Mutating a minibinder against the Agaribacter DUF3016 domain-containing protein

Our target was the DUF3016 domain-containing protein from Agaribacter, with this sequence: MNKRKLTCAVMFTAMFTSSVVLADEEENYVSEIDNGKVSIEWVKPKEFHDVIPSGHISPRPKYRKFVFNRLHKHFEKLSEKLPEGYALELLVTDLDMAGDTRRNFNNVRVLQRIDIPRMEFSYQLKDANGSIVSNNQVKIKDMNFLDGLSTIQRHRALFYEREMISEWFEKEFKQVINS

We began with this 72-residue minibinder: MTAEEQVERLKRYIAGAKEDLERNATTEKALFYHQGVLNVIVFSGGDEVSPEEMELYEEFEDYAMRKLEELQ

Predicted starting complex, target first:
């Protein structure tokens, strides 16, 4: 019996437990970094394919916020390469983290060859005057993430996701960064 | 548990973990063990990971990476 955040602000001719209101099972998440160049909205994050903590009982909303805030911080780090006054706006619609959640005592995901990280989003890049310099719909995946398995850095949380984002960012904004 | 208590718990654990790793032979297993306990601490309290918790988490990751590089 689902009840919503509203007791379903509903108009009923009969009393019952169902909702008339369109239930939004999860609101979008807006990550925030003070004085940053990047703004990110994460659309319906419960519907993302894989943002699940490995092998422990952490509340999933807390883990998702951790992931989103850390990836946002990485976008901010990359955005330092952009010219002064530029701003990057993202609307993220899917995230599928690398690896498998079947095993891990320390929340490090166990990787298998077929567990390629993936991300889907749209973005707008604006210059210092607020004019759109670039925008696109993006579906990225790191087809080369197995080449990074030997690096010691792979043990950092979100290493593969951040490498995927870095590779995309540098390729996408090569002309802008080159200035 | 309050956000302040959560941060203090994390600081205390990190200090002990660093002491353990400096006094004993650092191994990949010991680093993974400490990372696992850190994850339990960070994700077991509160509704969000605070900015201070995230910074402490990242500082330990940086420390751990330096120790792992010394093993190579």
């Amino acid at each position: 019996m689902n009840k919503r955040k509203l007791t379903c602000a509903v108009m009923f001719t009969a009393m019952f437990t169902s909702s008339v209101v369109l239930a939004d099972e999860e609101e979008n998440y807006v990550s925030e970094i003070d004085n940053g160049k990047v703004s990110i909205e994460w659309v319906k994050p419960k519907e993302f394919h894989d943002v699940i903590p490995s092998g422990h009982i952490s509340p999933r909303p807390k883990y998702r916020k951790f992931v989103f805030n850390r990836l946002h911080k990485h976008f901010e780090k990359l955005s330092e390469k952009l010219p002064e006054g530029y701003a990057l706006e993202l609307l993220v619609t899917d995230l599928d983290m690398a690896g498998d959640t079947r095993r891990n005592f320390n929340n490090v995901r166990v990787l298998q060859r077929i567990d390629i990280p993936r991300m889907e989003f749209s973005y707008q890049l604006k210059d210092a005057n607020g004019s759109i310099v670039s925008n696109n719909q993006v579906k990225i995946k790191d087809m080369n993430f197995l080449d990074g398995l030997s690096t010691i850095q792979r043990h950092r949380a979100l290493f593969y996701e951040r490498e995927m984002i870095s590779e995309w960012f540098e390729k996408e904004f090569k002309q802008v960064i080159n200035s | 548990m309050t956000a302040e208590e959560q941060v203090e718990r994390l600081k205390r654990y990190i200090a002990g973990a660093k002491e353990d790793l400096e006094r004993n032979a650092t191994t990949e297993k010991a680093l993974f063990y400490h990372q696992g306990v850190l994850n339990v601490i960070v994700f077991s309290g509160g509704d969000e990971v605070s900015p201070e918790e995230m910074e402490l988490y990242e500082e330990f990751e940086d420390y751990a990476m330096r120790k792992l590089e010394e093993l190579q």

All structures and binding effects here are model predictions, and experiments might show something different.

The first mutant was F43N, in the binder's second helix, where phenylalanine lay against the target's Y63 and F66. It was predicted to destabilize the complex severely. No reliable pose emerged, but a small polar amide was probably a poor substitute among those aromatic rings.

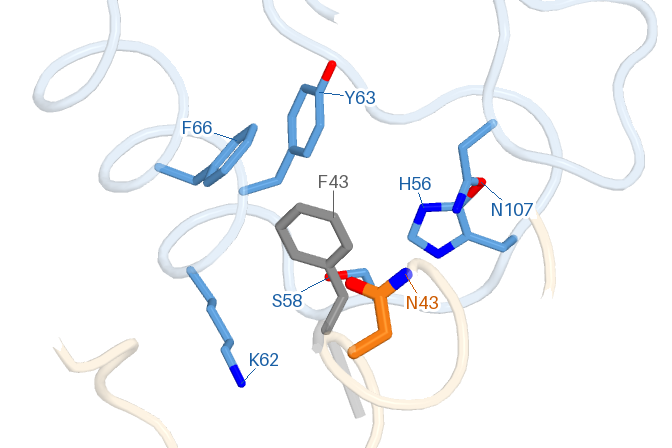
F43N overlaid on the parent's pose near target Y63 and F66, with the old side chain gray, the new one orange and target residues blue. Dashes in these pictures mark polar contacts in a single prediction; the text goes by what most predictions agree on, which may be fewer bonds.

F43D replaced the same ring with a carboxylate. The predicted destabilization was again large, and the binder could not be placed with confidence. Together, the two mutants suggested that this spot preferred a hydrophobic side chain.

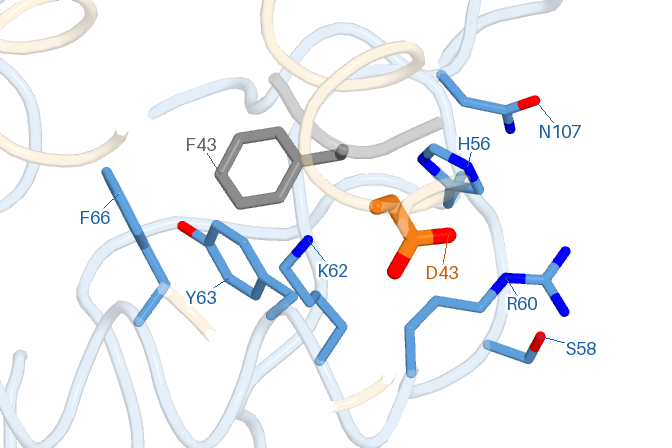
F43D beside target K62, Y63 and F66.

N39M changed a second-helix asparagine that had no lasting target contact. Predicted stability stayed about the same, so we kept the parent sequence. Methionine only grazed the target's I57 and F66, and gains elsewhere may have been offset by the binder's Y57 leaving that phenylalanine.

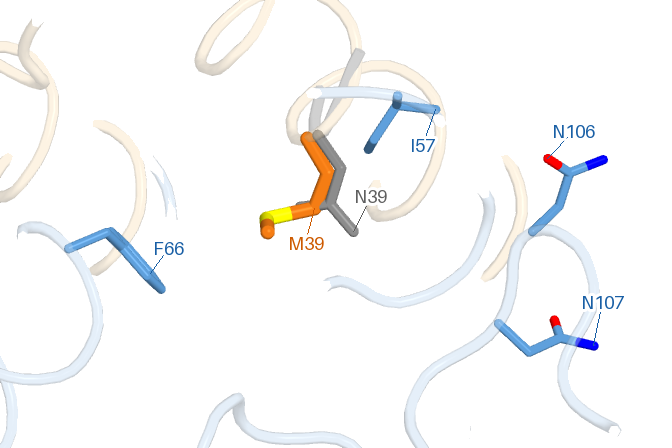
N39M near target I57 and F66.

In the third helix, E61M replaced a glutamate that formed a salt bridge with target R70, rested against R156 and hydrogen-bonded to the backbone of A157. This was predicted to destabilize the complex greatly. There was no trustworthy pose to inspect, though methionine could have supplied neither the charge nor comparable hydrogen bonding.

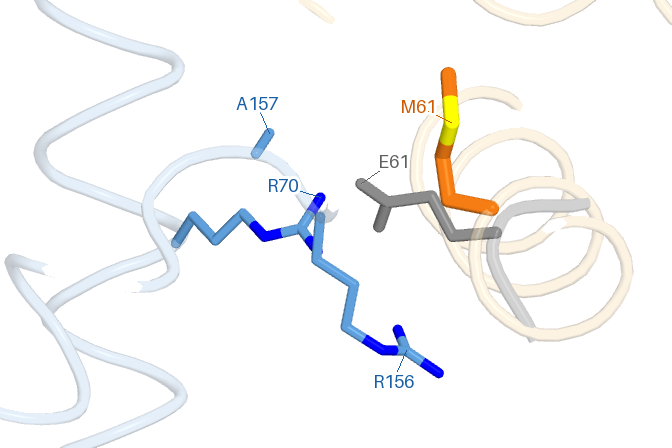
E61M overlaid on the parent's pose, with target R70, R156 and A157.

One turn away, E58W put tryptophan in place of a glutamate paired with target K73. A large destabilization was predicted. The binding geometry was uncertain, and either lost charge or added bulk could have been responsible.

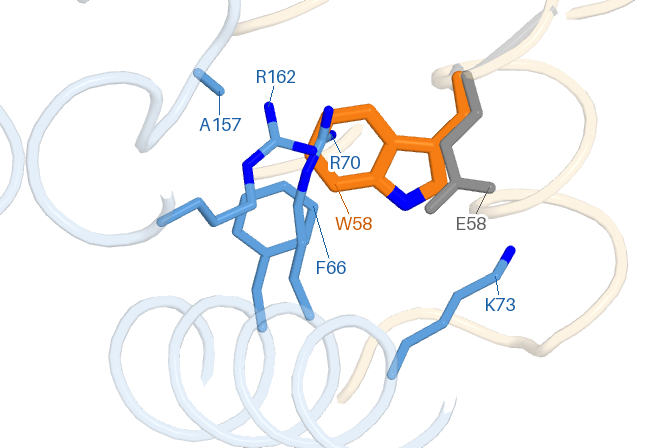
E58W overlaid on the parent's pose, near target R70 and K73.

E61L returned to the glutamate that engaged target R70, R156 and A157. Leucine was predicted to destabilize the complex, and gave no dependable pose. With two hydrophobic replacements disfavored, the carboxylate's polar interactions looked important.

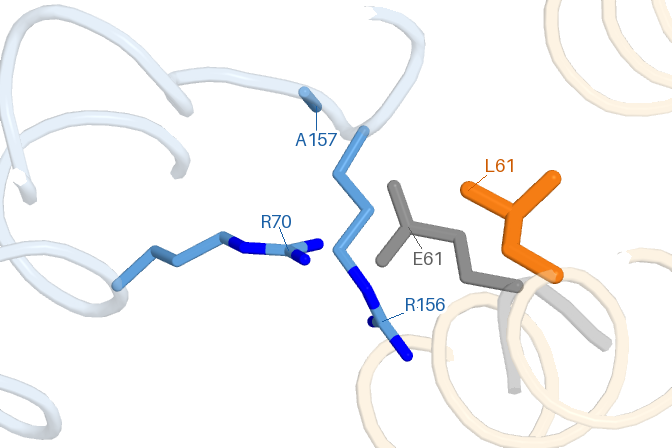
E61L overlaid on the parent's pose, with target R70, R156 and A157.

G45R took us to the loop between the second and third helices, where glycine made a backbone hydrogen bond with target K62. The prediction was a destabilized complex. No pose was convincing, but arginine may have constrained the loop or repelled the lysine.

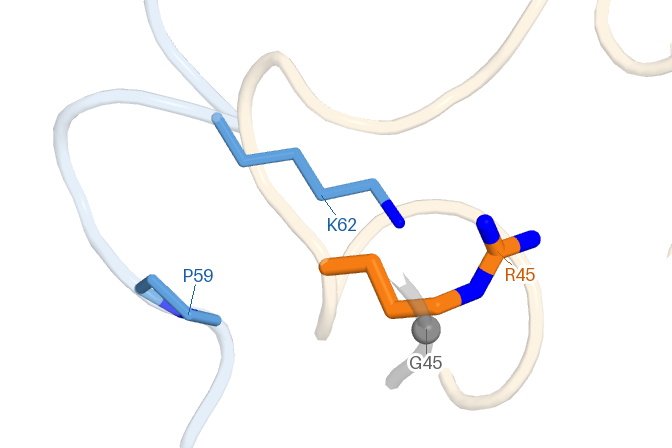
G45R overlaid on the parent's pose, beside target P59 and K62.

E55D shortened a third-helix glutamate that had no steady partner on the target. It was predicted to stabilize the complex greatly, and this mutant became the parent sequence. Aspartate formed a salt bridge with target K73, while the binder's D47, E53 and M54 gained contacts with target K65, K62 and N69, respectively. Perhaps the shorter, less flexible side chain held its charge in a better position.

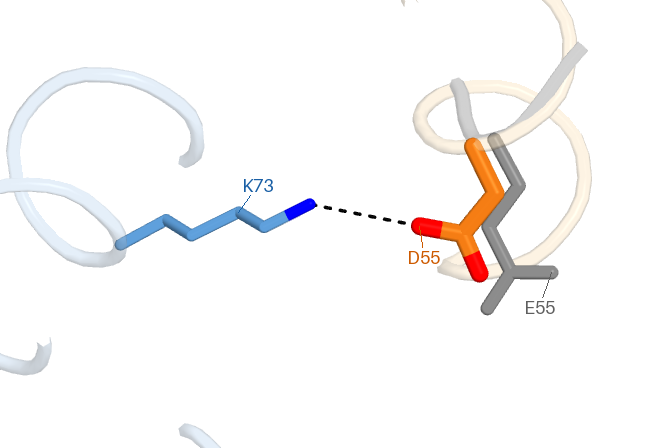
E55D beside target K73.

On that new parent, D62N neutralized a third-helix aspartate that paired with target R156. The complex was predicted to be strongly destabilized. Asparagine still hydrogen-bonded to the arginine, so the charge itself probably mattered, although the binder's D47 also lost its backbone bond with target K65.

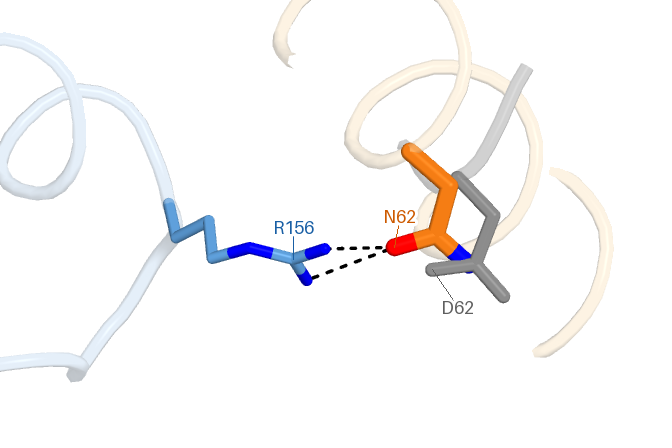
D62N beside target R156.

V42W enlarged a second-helix valine that made a backbone hydrogen bond with target K62. It left predicted stability essentially unchanged and was not kept. Tryptophan lay against target K62 and F66, but the backbone bond disappeared and the binder's Y57 left target A157, so gains and losses may have cancelled.

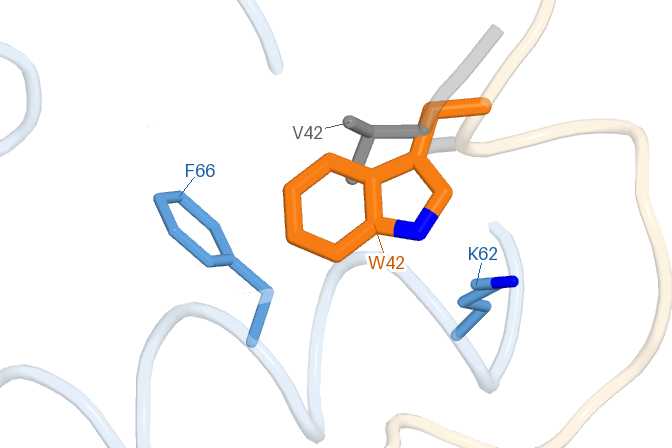
V42W with target K62 and F66.

G46D added a charge at a loop glycine that only brushed target K62. The model predicted a sharp destabilization. Aspartate found no steady partner, the binder shifted, and its G45 and D47 lost their backbone bonds with target K62 and K65. The acid seemed to disturb the loop without benefiting from either lysine.

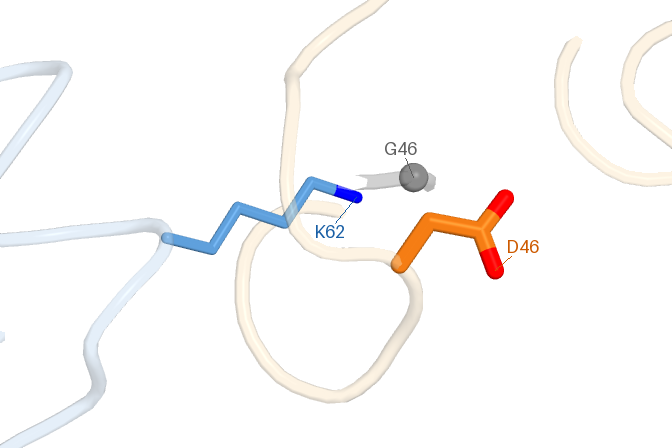
G46D near target K62.

V40P placed proline in the second helix, where valine lightly touched target I57. This was predicted to destabilize the complex. Proline made no lasting contact, and interactions elsewhere were reshuffled. Lacking a backbone amide hydrogen, it may have distorted the helix.

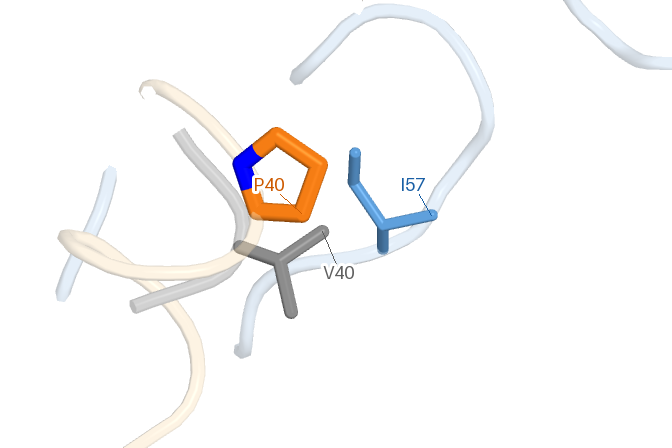
V40P near target I57.

M54N changed a third-helix methionine that lay along target N69 and R70. Substantial destabilization was predicted. Asparagine only skimmed target F66, R70 and K73, and the binder's D47 and Y57 each lost a contact. Methionine's reach and nonpolar surface probably suited this site better.

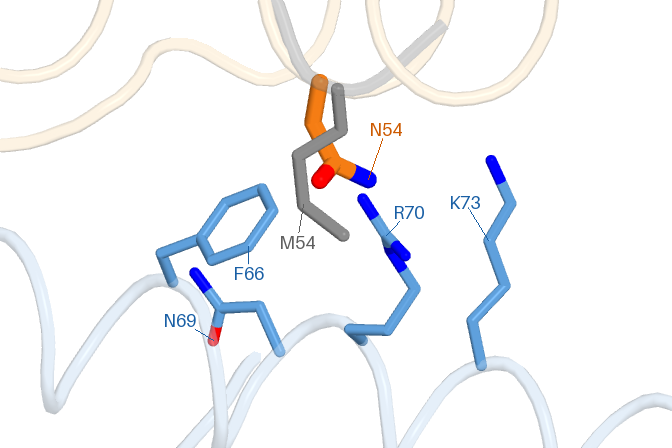
M54N among target F66, N69, R70 and K73.

Y57W enlarged a third-helix ring that sat against target F66 and A157. It was predicted to destabilize the complex markedly. Tryptophan kept both partners, but the binder's M54 came away from target N69 and R70, and its D55 lost the bridge to target K73. The larger ring may have displaced its neighbors.

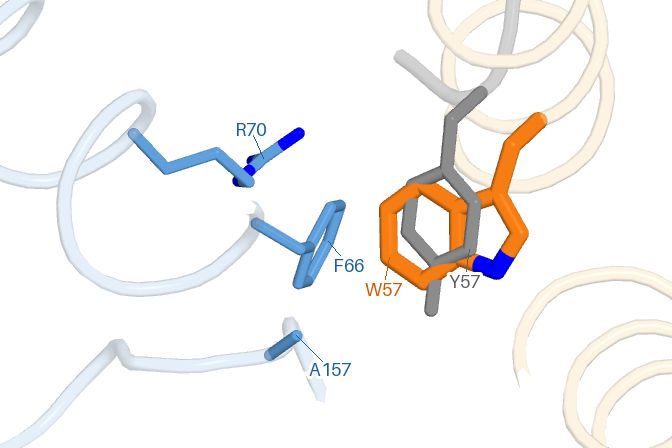
Y57W with target F66, R70 and A157.

G46L revisited the loop glycine that brushed target K62. Leucine was predicted to stabilize the complex, and it joined E55D in the parent sequence. The binder's L46 and I41 now made backbone hydrogen bonds with target K62, and its L31 and L38 met target H155 and F66, respectively, while its F32, V42 and F43 each gave up an interaction. The benefit may have come from this rearrangement more than from packing by the new side chain.

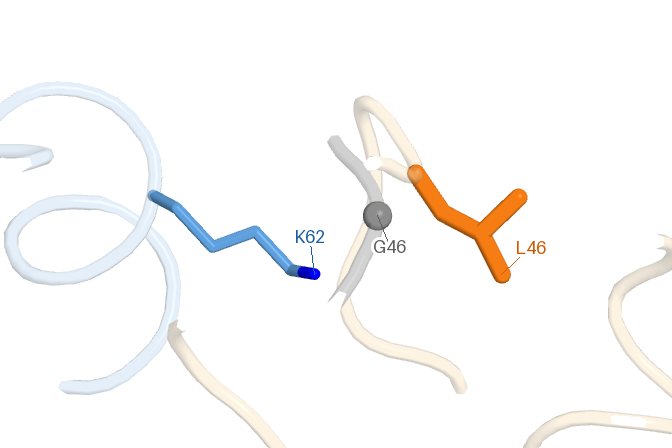
G46L beside target K62.

L46V then shortened that leucine, with its backbone bond to target K62. The prediction was a heavily destabilized complex. Valine kept the bond, but the binder shifted, and its L31, L38 and I41 lost their new contacts. Branching close to the backbone may have favored a different loop shape.

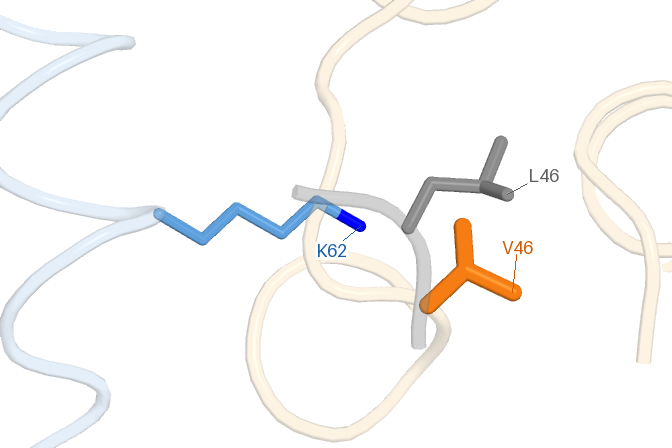
L46V beside target K62.

Y57F removed the hydroxyl from the tyrosine lying against target F66 and A157. It was predicted neither to stabilize nor to destabilize the complex appreciably, and the parent sequence stayed. Phenylalanine held both contacts, suggesting that ring size mattered more than the hydroxyl.

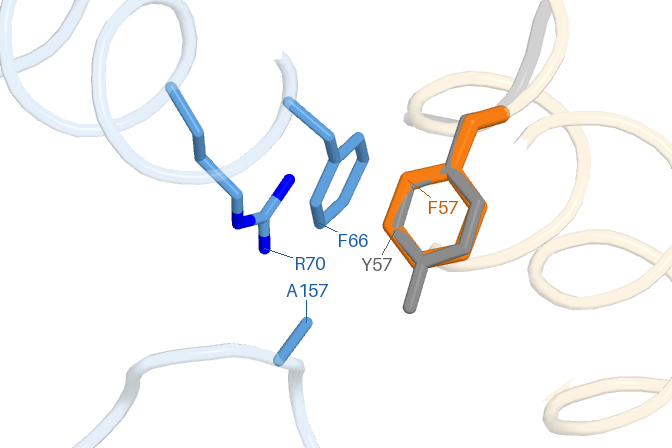
Y57F with target F66, R70 and A157.

Q72M changed the binder's C-terminal glutamine, which rested on target I152. Predicted stability hardly moved, and we retained glutamine. Methionine made the same contact, so this position appeared to tolerate either side chain.

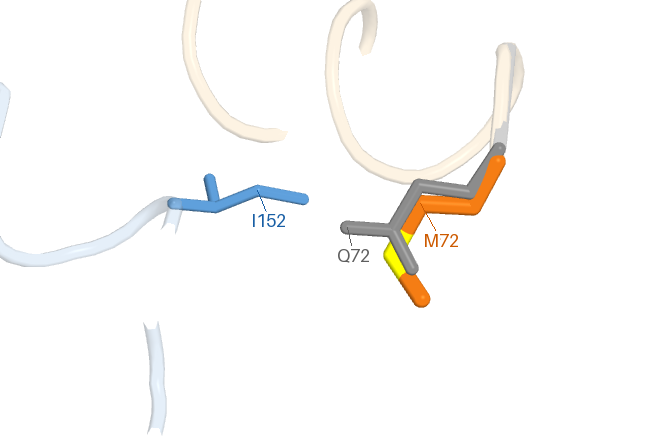
Q72M beside target I152.

The best design therefore carried E55D and G46L, which together were predicted to stabilize the complex greatly relative to the start. Its sequence was: MTAEEQVERLKRYIAGAKEDLERNATTEKALFYHQGVLNVIVFSGLDEVSPEEMDLYEEFEDYAMRKLEELQ

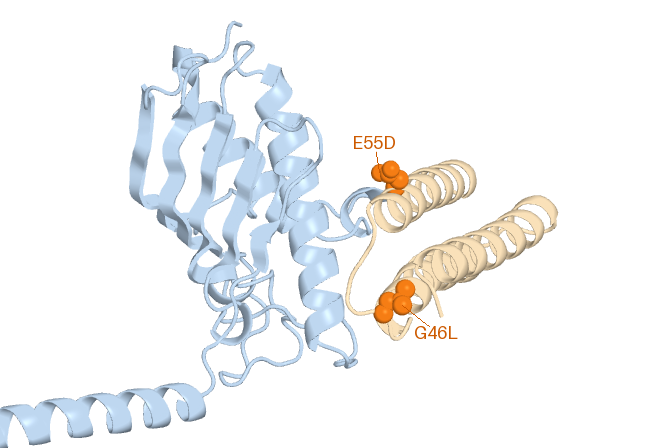
The final complex, with the target pale blue, the binder pale orange and the binder's D55 and L46 side chains as orange spheres.

So what did this target want from a binder? The predictions favored an acidic face on the third helix, with D55 and E58 meeting target K73, E61 meeting target R70 and R156, and D62 also meeting R156. Placement seemed to matter as well as charge, since aspartate far outperformed glutamate at position 55.

Beside those charges, they favored hydrophobic packing around target F66, with a long side chain like methionine at binder position 54 and tyrosine or phenylalanine at 57. Phenylalanine beat polar residues at binder position 43, although its ring ended up against target S58 and P59. In the binder's loop, which made backbone bonds with target K62 and K65, they favored glycine at 45 and leucine at 46.

The predictions argued against removing the binder's interface acids, and against small polar residues at 43 or 54, tryptophan at 57, proline at 40, arginine at 45, and aspartate or valine at 46. Extra hydrophobic surface at 39, 42 or 72 brought no predicted gain.